# Antibody mutations against a DUF305 domain-containing protein

The target is a DUF305 domain-containing protein from Pseudomonadota.

Target sequence: MRSIRSTFICACLLPFFTVGAQAHDHAALPVTHGTPEAAFMQDNQVAMDKMMAGMAIKPAGNIDEDFLAMMASHHQGAIDMAMAELRYGTHPQLRRIAQEIIVTQQQEITAMYQALGKPLPPSQPAPDQITPVSQPVP

Starting Fv, numbered sequentially along each chain: VH: QVQLVQSGAEVKKPGASVKVSCKAFGYTFTSYSMHWVRQAPGQGLEWVGWILPQYGFANYAQKFQGRVTMTRDTSISTAYMELSRLRSDDTAVYYCARLVTLSGDQTIWGQGTMVTVSS VL: DIQMTQSPSSVSASVGDRVTIACRASESVVMVLNWYQQRPGKAPQLLIYAADILESGVPSRFSGSGSGTDFTLTINSLQPEDFATYYCQQEGNSPWTFGGGTKLEIK

Folding the sequences together gives this model.
């Protein structure tokens, strides 16, 4: 089986393939077209993609700086996912938890930069568009 | 009972400093951020900054950067806000607050500390 | 910093009226927006969080709506105890900023 197209048959979705092309158990999230659930899943997909890209750092030769670079991106992903819960979710307690995640993880990002004596990065504005469920949120 | 109790009113001259205290009761002080908010007479609320009492890290609104210092003493569950180089437009009630919580009942505000800056 | 602009700055209304207060953010805060009530001489109290969720114990005549940059607090069937100043606050991006307030006066 040296066919060109057999790439990623087993590996994209499974750890036992071990080729770096998979990656991530980044199987496409289920999408129910034209629904709030589809919009929520799309926002989460965008958040996950951005988080994973930001966590793929080049080592700086300092573990604490590498930790900051990775964890700031991780926290931003959690913030983006929590914002999707606020945008589309309906459960009051989960929406309360989502707001707390947003607030506390912004504080933790700030604290990590301060711990290393670094200036804060520019604030990331929340997405300012309400778009069809098929359009990624930038 | 859960409450925040602040130090008493202060009268200061321009150029002086003031340090307001805020003692927490009835909850784990180090588990929540503490915010400082001020309100000039007849005016609206203005966010000053927050402190994370566990670590002592603080973040300030840009307007106060360089003039405000937020500290705490975890052994007595007390947060402090110090504002230096006071001027007359710093006259306000200063509140400490635990704003957003997962506990679900209410935010918790101190009773406020009036700081009057006059010549 | 995200600037929060409230309108109107004051409103007079009668018991039983419906009152609407607007809040505009200079940048999107998605729905990370709180509403506070402050009675004269008292500390503020949270009414609404996440733009549209009532805090526990808040009467159902209060409601919030909006997302992104434009938000509204509505009081249906105004009661005498609703005489207060109302503030919006965003927590979508530090620093957490308040609107200028809307004073509600009951005739």
């Amino acid at each position: 089986m040296r066919s060109i197209r057999s790439t990623f048959i087993c590996a994209c979705l499974l750890p036992f393939f071990t080729v770096g092309a998979q990656a991530h158990d980044h199987a496409a999230l289920p999408v129910t077209h034209g629904t709030p659930e589809a919009a929520f899943m799309q926002d989460n997909q965008v958040a996950m993609d951005k988080m994973m890209a930001g966590m793929a750092i080049k080592p700086a030769g300092n573990i604490d700086e590498d930790f900051l670079a990775m964890m700031a991106s991780h926290h931003q992903g959690a913030i983006d996912m929590a914002m999707a819960e606020l945008r589309y979710g309906t459960h009051p307690q989960l929406r309360r938890i989502a707001q707390e995640i947003i607030v506390t993880q912004q504080q933790e990002i700030t604290a990590m930069y301060q711990a290393l004596g670094k200036p804060l990065p520019p604030s990331q504005p929340a997405p300012d568009q309400i778009t069809p469920v098929s359009q990624p949120v930038p | 009972q859960v409450q925040l109790v602040q130090s008493g009113a202060e009268v200061k001259k321009p150029g002086a400093s003031v340090k307001v205290s805020c003692k927490a009761f009835g909850y784990t002080f180090t588990s929540y951020s503490m915010h400082w908010v001020r309100q000039a007479p007849g005016q609206g609320l203005e966010w000053v900054g927050w402190i994370l009492p566990q670590y002592g890290f603080a973040n300030y609104a840009q307007k106060f950067q360089g003039r405000v210092t937020m500290t705490r003493d975890t052994s007595i569950s007390t947060a402090y806000m110090e504002l230096s180089r006071l001027r007359s437009d710093d006259t306000a009630v200063y509140y400490c607050a635990r704003l957003v919580t997962l506990s679900g009942d209410q935010t918790i505000w101190g009773q406020g500390t009036m700081v009057t800056v006059s010549s | 910093d995200i600037q929060m602009t409230q309108s109107p700055s004051s409103v007079s209304a009668s018991v039983g009226d419906r009152v609407t207060i607007a809040c505009r953010a200079s940048e999107s805060v998605v729905m990370v927006l709180n509403w506070y009530q402050q009675r004269p001489g008292k500390a503020p109290q949270l009414l609404i969080y996440a733009a549209d969720i009532l805090e526990s114990g808040v009467p159902s005549r209060f409601s919030g709506s909006g997302s992104g940059t434009d938000f509204t607090l509505t009081i249906n069937s105004l009661q005498p105890e609703d005489f207060a100043t109302y503030y919006c606050q965003q927590e979508g991006n530090s620093p957490w900023t308040f609107g200028g307030g809307t004073k509600l006066e009951i005739k």

Every structure and outcome here comes from comparing computed models, not from measurement.

## Around the binding loops

Can you tell me whether heavy-chain N59A/light-chain I53F leaves predicted binding better or worse than in the starting design?

Prediction: Worse. CDR-H2 loses an amide and CDR-L2 gains an aromatic ring. Neither design can be placed reliably on the target, so contacts cannot explain the decline. The starting design remains the parent sequence.

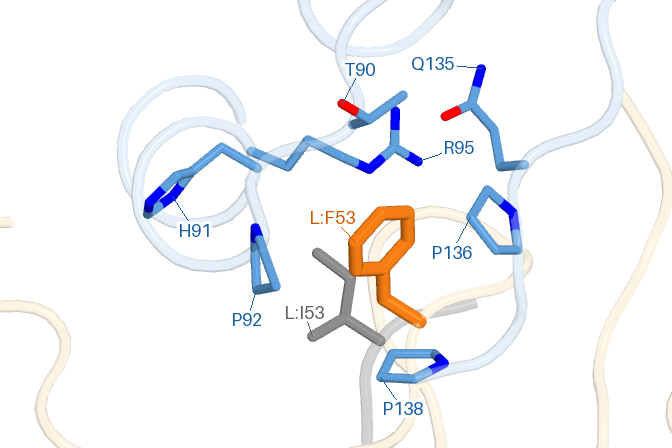
Light-chain I53F, with the old side chain gray, the new one orange, and target residues including Pro92 and Arg95 blue. Only one of the repeated predictions is pictured each time, with dashes for its possible hydrogen bonds; the discussion ignores those that don't recur across predictions.

Would the heavy-chain W50S/light-chain D52Q mutant be a stronger or a weaker candidate?

Prediction: Weaker, it seems. It gives up a large ring and a negative charge, and its position on the target is still uncertain. Neither mutation is kept.

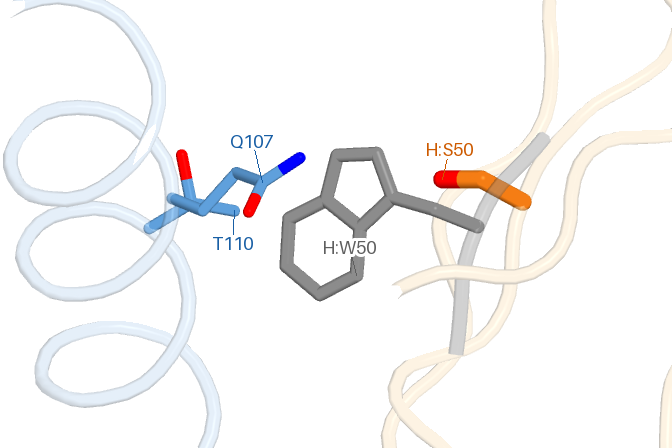
Heavy-chain W50S beside target Gln107 and Thr110.

Is modelled binding better after light-chain S28T/I53L, or not?

Prediction: No, it's worse. Both changes are conservative, adding a methyl group in CDR-L1 and moving a branch in CDR-L2. With no dependable complex, the cause is unclear, and the pair is dropped.

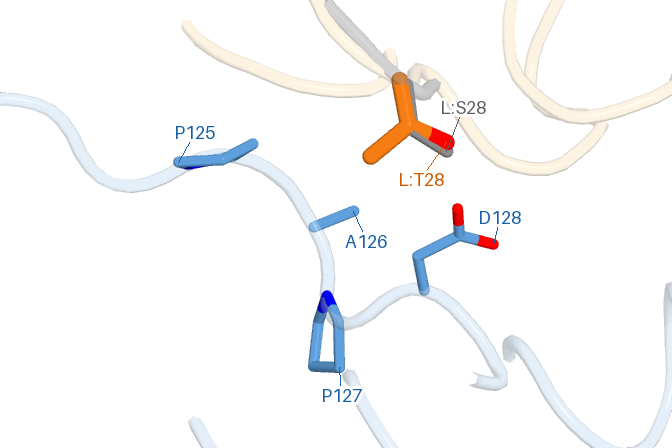
Light-chain S28T near target Pro125 through Asp128.

Does light-chain V32F/N93S leave expected binding better or worse than in the parent sequence?

Prediction: Worse. A bulkier hydrophobe in CDR-L1 and a shorter polar side chain in CDR-L3 leave the binding mode unresolved. The parent sequence stands.

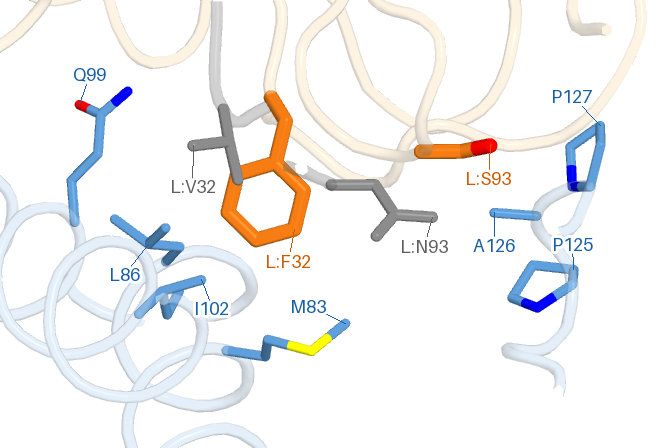
Light-chain V32F/N93S with target residues including Leu86, Ile102 and Ala126.

Would heavy-chain G104L/light-chain A50D make a stronger or a weaker candidate?

Prediction: Weaker, it seems. Leucine restricts a backbone more than glycine does, and aspartate adds charge, but there are no trustworthy contacts to test either explanation. Both are set aside.

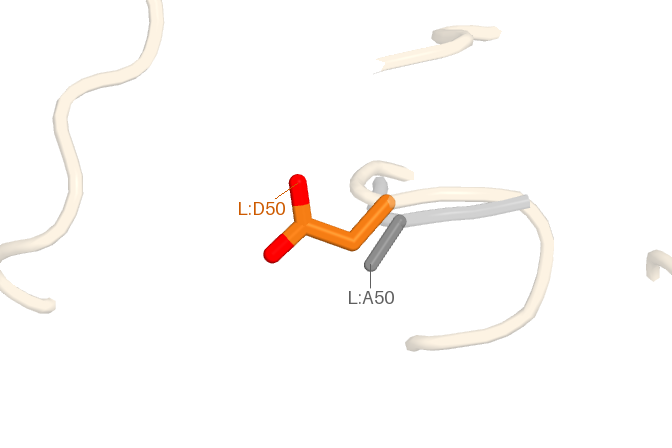
Light-chain A50D, with the old binder overlaid on the new pose and no target residue near enough to draw.

Is predicted binding better after heavy-chain L52V, or not?

Prediction: No, it's worse. This mutation comes alone, so leucine appears preferable to the shorter valine at this CDR-H2 position, though the placement is too uncertain to say why. Leucine stays.

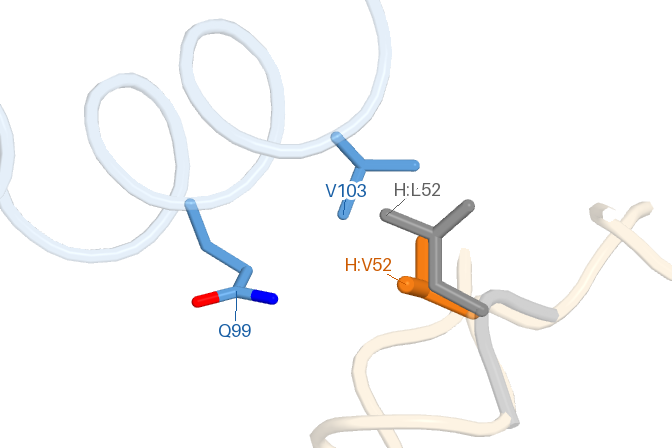
Heavy-chain L52V near target Gln99 and Val103, with the old binder overlaid on the new pose.

## CDR-L3

Can you tell me whether light-chain G92Y leaves computed binding better or worse?

Prediction: Better. The antibody now takes up a well-defined position. Light-chain Tyr92 rests against target Met83, hydrogen-bonds through its own backbone to target Gln106, and bonds to the backbone of target Ala126. Tyrosine offers a broad ring and a polar tip, both absent from glycine, and these may let it bridge a target helix and loop. This mutant becomes the parent sequence.

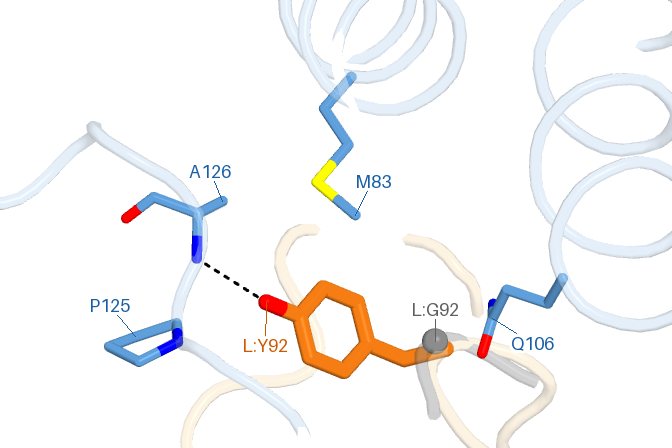
Light-chain G92Y among target Met83, Gln106, Pro125 and Ala126.

## Along the target's helices

Would the heavy-chain A58T/light-chain I53L mutant be a stronger or a weaker candidate?

Prediction: Stronger, it seems. Heavy-chain Thr58 keeps the backbone hydrogen bond that alanine makes to target Gln114. Light-chain Leu53, like isoleucine, lies against target Pro92 and Arg95. Elsewhere, heavy-chain Leu102 loses its packing against target Glu100, so the contacts do not explain the gain. I53L has now appeared in both a losing and a winning pair, and its own effect is unknown. Both mutations carry forward.

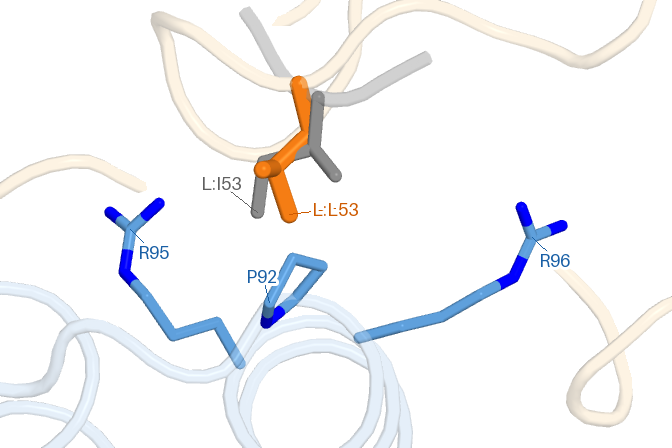
Light-chain I53L beside target Pro92, Arg95 and Arg96.

Is expected binding better after heavy-chain W50T/light-chain V32F, or not?

Prediction: No, it's far worse. In the parent sequence, heavy-chain Trp50 covers target Gln107 and Thr110, while light-chain Val32 fits against target Gln99 and Ile102. The mutant no longer docks convincingly. Threonine may leave a gap, phenylalanine may crowd the helix, or both. Neither is kept.

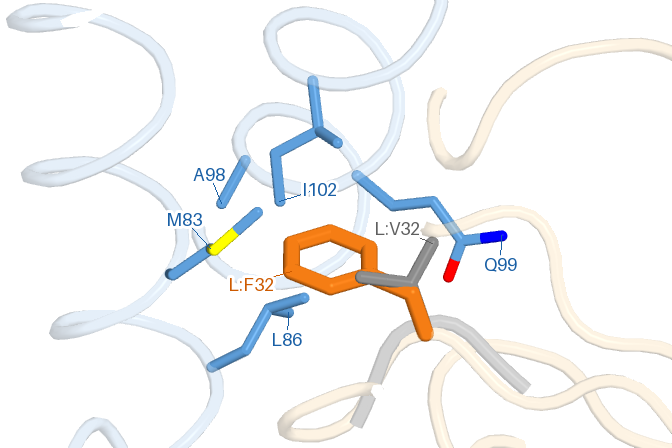
Light-chain V32F overlaid on the parent's pose, near target Leu86, Gln99 and Ile102.

Does light-chain A50K leave predicted binding better or worse than in the parent sequence?

Prediction: Far worse. The backbone of light-chain Ala50 hydrogen-bonds to target Gln99, placing this part of CDR-L2 close to the helix. With lysine, a reliable complex is lost. There is probably too little room for a long, charged side chain, and alanine stays.

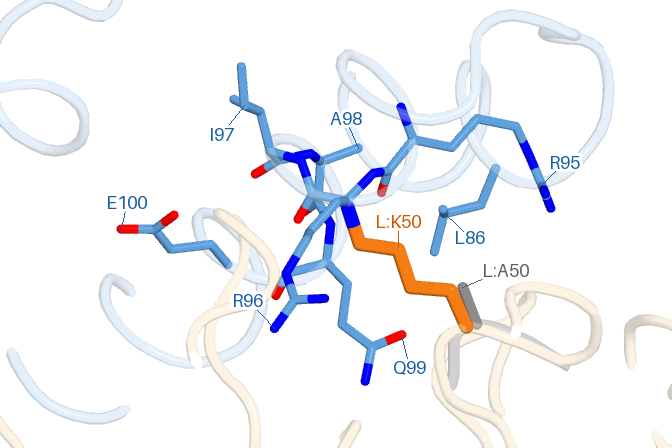
Light-chain A50K overlaid on the parent's pose, near target Leu86 and Arg95 through Glu100.

## CDR-H3 and CDR-L3

Would heavy-chain V100I/L102R make a stronger or a weaker candidate?

Prediction: Much stronger, it seems. Heavy-chain Val100 has no lasting contact with the target, whereas isoleucine, one carbon larger, reaches target Gln99. Heavy-chain Gly104 also gains a backbone hydrogen bond to target Glu100. You might expect heavy-chain Arg102 to form a salt bridge with that glutamate, but it only grazes it, as leucine does. A better-seated loop or longer-range charge attraction could contribute, though neither mutation can take sole credit. Both enter the parent sequence.

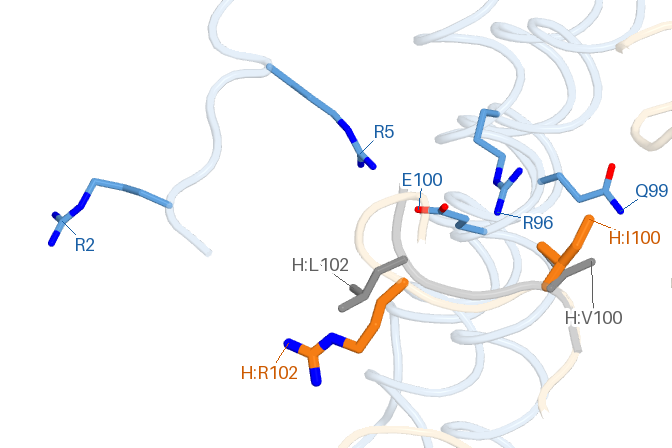
Heavy-chain V100I/L102R with target residues including Arg96, Gln99 and Glu100.

Is modelled binding better after heavy-chain R102Y/light-chain Y92N, or not?

Prediction: No, it's much worse. Heavy-chain Tyr102 actually gains packing and a backbone hydrogen bond with target Glu100. Light-chain Asn92 keeps its backbone bond to target Gln106, but loses tyrosine's packing against target Met83 and Ala126 and the bond to the latter's backbone. Light-chain Asn93 also loses its hydrogen bond to target Ser123. Given the G92Y result, removing the ring is a plausible cause, although losing arginine may matter too. The pair is dropped.

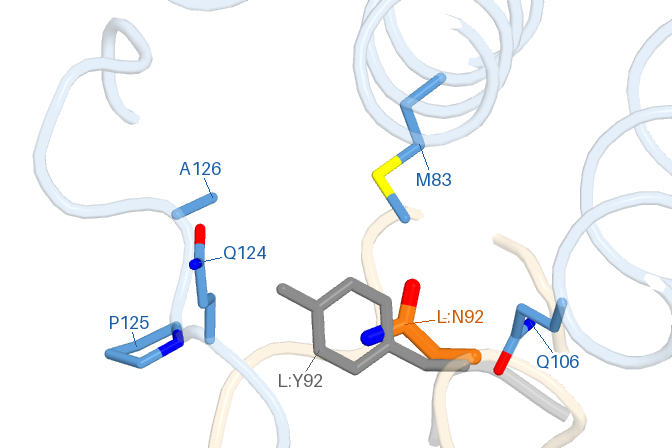
Light-chain Y92N among target Met83, Gln106 and Gln124 through Ala126.

## CDR-H1, CDR-H2 and CDR-L1

Can you tell me whether heavy-chain W50Q/light-chain V32L leaves computed binding better or worse?

Prediction: Far worse. The antibody's placement becomes uncertain again. Glutamine may not replace tryptophan's flat surface over target Gln107 and Thr110, and even leucine may be too large beside target Gln99 and Ile102. Because these positions again change together, we cannot divide the blame. The parent sequence stands.

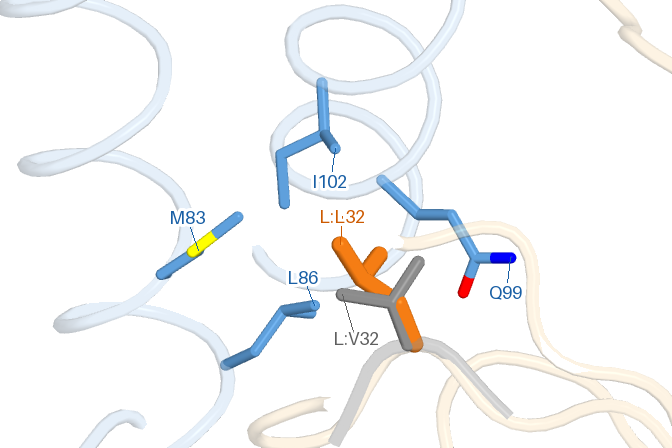
Light-chain V32L overlaid on the parent's pose, near target Met83, Leu86, Gln99 and Ile102.

Would light-chain S28T alone make a stronger or a weaker candidate?

Prediction: Neither; it seems equivalent. Serine makes no consistent contact, and threonine merely brushes target Ala126. This position appears to lie at the rim, where an extra methyl group adds little. Serine stays.

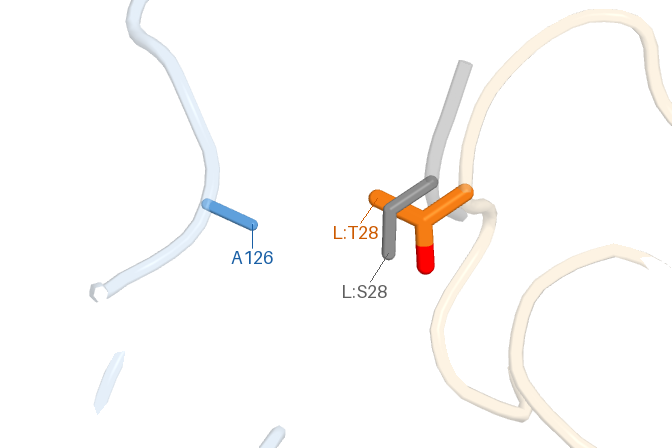
Light-chain S28T beside target Ala126.

Is predicted binding better after heavy-chain S33G, or not?

Prediction: Not better; about unchanged. Glycine removes the hydrogen bond from this CDR-H1 serine to target Gln107. That bond may contribute little overall, as often happens when water can satisfy the same groups. The mutation is not adopted.

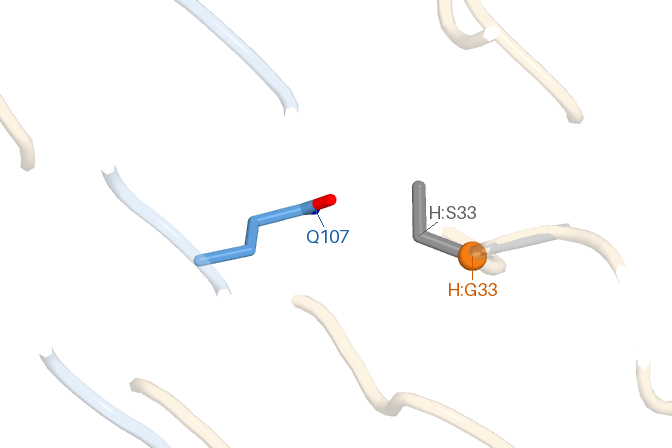
Heavy-chain S33G beside target Gln107.

## The central loops and light-chain flank

Does heavy-chain S103G/light-chain W96Y leave expected binding better or worse than in the parent sequence?

Prediction: Better. Heavy-chain Gly103 preserves the backbone hydrogen bond to target Glu100, which needs no side chain. Light-chain Tyr96 trades tryptophan's packing against target Val103 and Gln107 for a hydrogen bond to target Gln106. A smaller ring with a hydroxyl may suit this glutamine-rich patch, or glycine may relax CDR-H3. Both mutations carry forward.

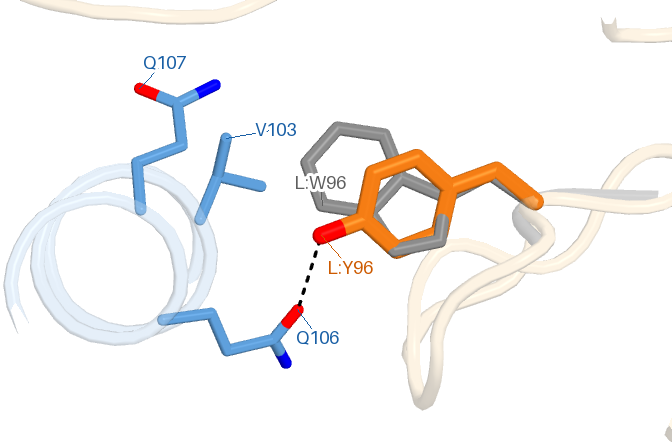
Light-chain W96Y among target Val103, Gln106 and Gln107.

Would the light-chain M31W/N93H mutant be a stronger or a weaker candidate?

Prediction: Weaker, it seems. Light-chain Trp31 meets target Leu86 and Arg87, as methionine does, and light-chain His93 adds a hydrogen bond to the existing packing against target Ser123. Their neighbours lose out, however: light-chain Val32 no longer packs against target Ile102, nor light-chain Tyr92 against target Ala126. The larger side chains may shift both loops, and neither is kept.

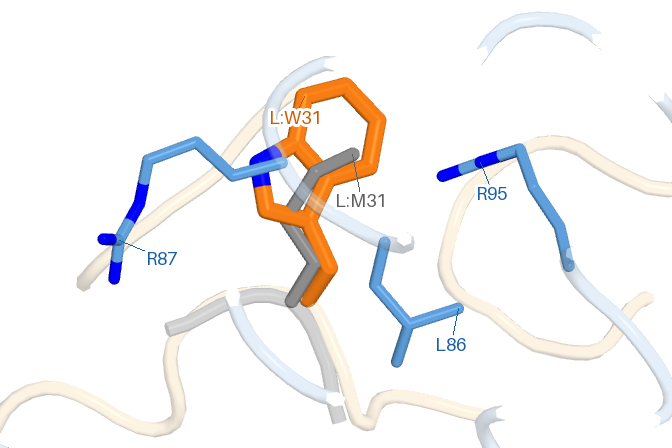
Light-chain M31W near target Leu86, Arg87 and Arg95.

## The whole interface

The best design combines heavy-chain A58T/V100I/L102R/S103G with light-chain I53L/G92Y/W96Y. Its interface is modelled with confidence, and it is predicted to bind far better than the starting design.

Final sequence: VH: QVQLVQSGAEVKKPGASVKVSCKAFGYTFTSYSMHWVRQAPGQGLEWVGWILPQYGFTNYAQKFQGRVTMTRDTSISTAYMELSRLRSDDTAVYYCARLITRGGDQTIWGQGTMVTVSS VL: DIQMTQSPSSVSASVGDRVTIACRASESVVMVLNWYQQRPGKAPQLLIYAADLLESGVPSRFSGSGSGTDFTLTINSLQPEDFATYYCQQEYNSPYTFGGGTKLEIK

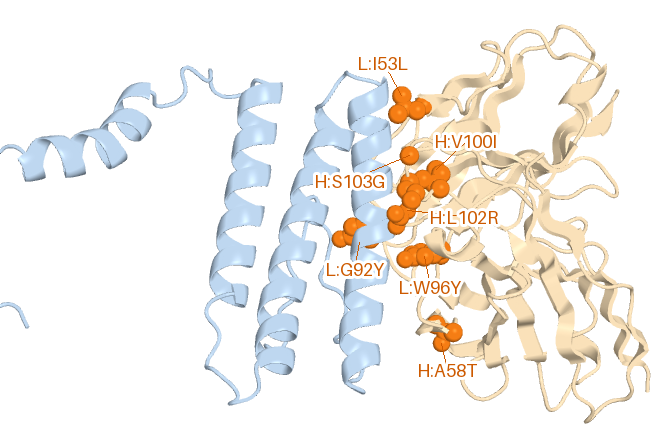
The final complex, with the target pale blue, the binder pale orange and the side chains that differ from the start as orange spheres.

So what does this target want? The predictions favor a binder that lies along its helical surface from Met83 to Ala115 and reaches the loop around Ala126. The clearest single preference is tyrosine at light-chain 92, which touches both regions.

Target Gln99 is a hub. It takes hydrogen bonds from light-chain Asn34, Glu91 and the Ala50 backbone, while light-chain Val32, light-chain Tyr49 and heavy-chain Ile100 pack around it. The favored designs keep light-chain 32 and 50 small and nonpolar. Nearby, acidic light-chain Asp52 and Glu55 form salt bridges with target Arg95 and Arg96 respectively, though neither is tested alone.

Farther along, the favored designs offer target Glu100 the backbones of heavy-chain Gly103 and Gly104, with heavy-chain Arg102 alongside, and give target Gln106 a polar partner in light-chain Tyr96. Large hydrophobic side chains, heavy-chain Trp50, Leu52 and Phe57, cover the target from Gln107 to Ala115.

The predictions argue against lysine at light-chain 50. With less certainty, since these mutations come in pairs, they also discourage shrinking heavy-chain Trp50 or enlarging light-chain 31, 32 and 93. Above all, they favor preserving the existing fit over adding a hydrogen bond at its expense.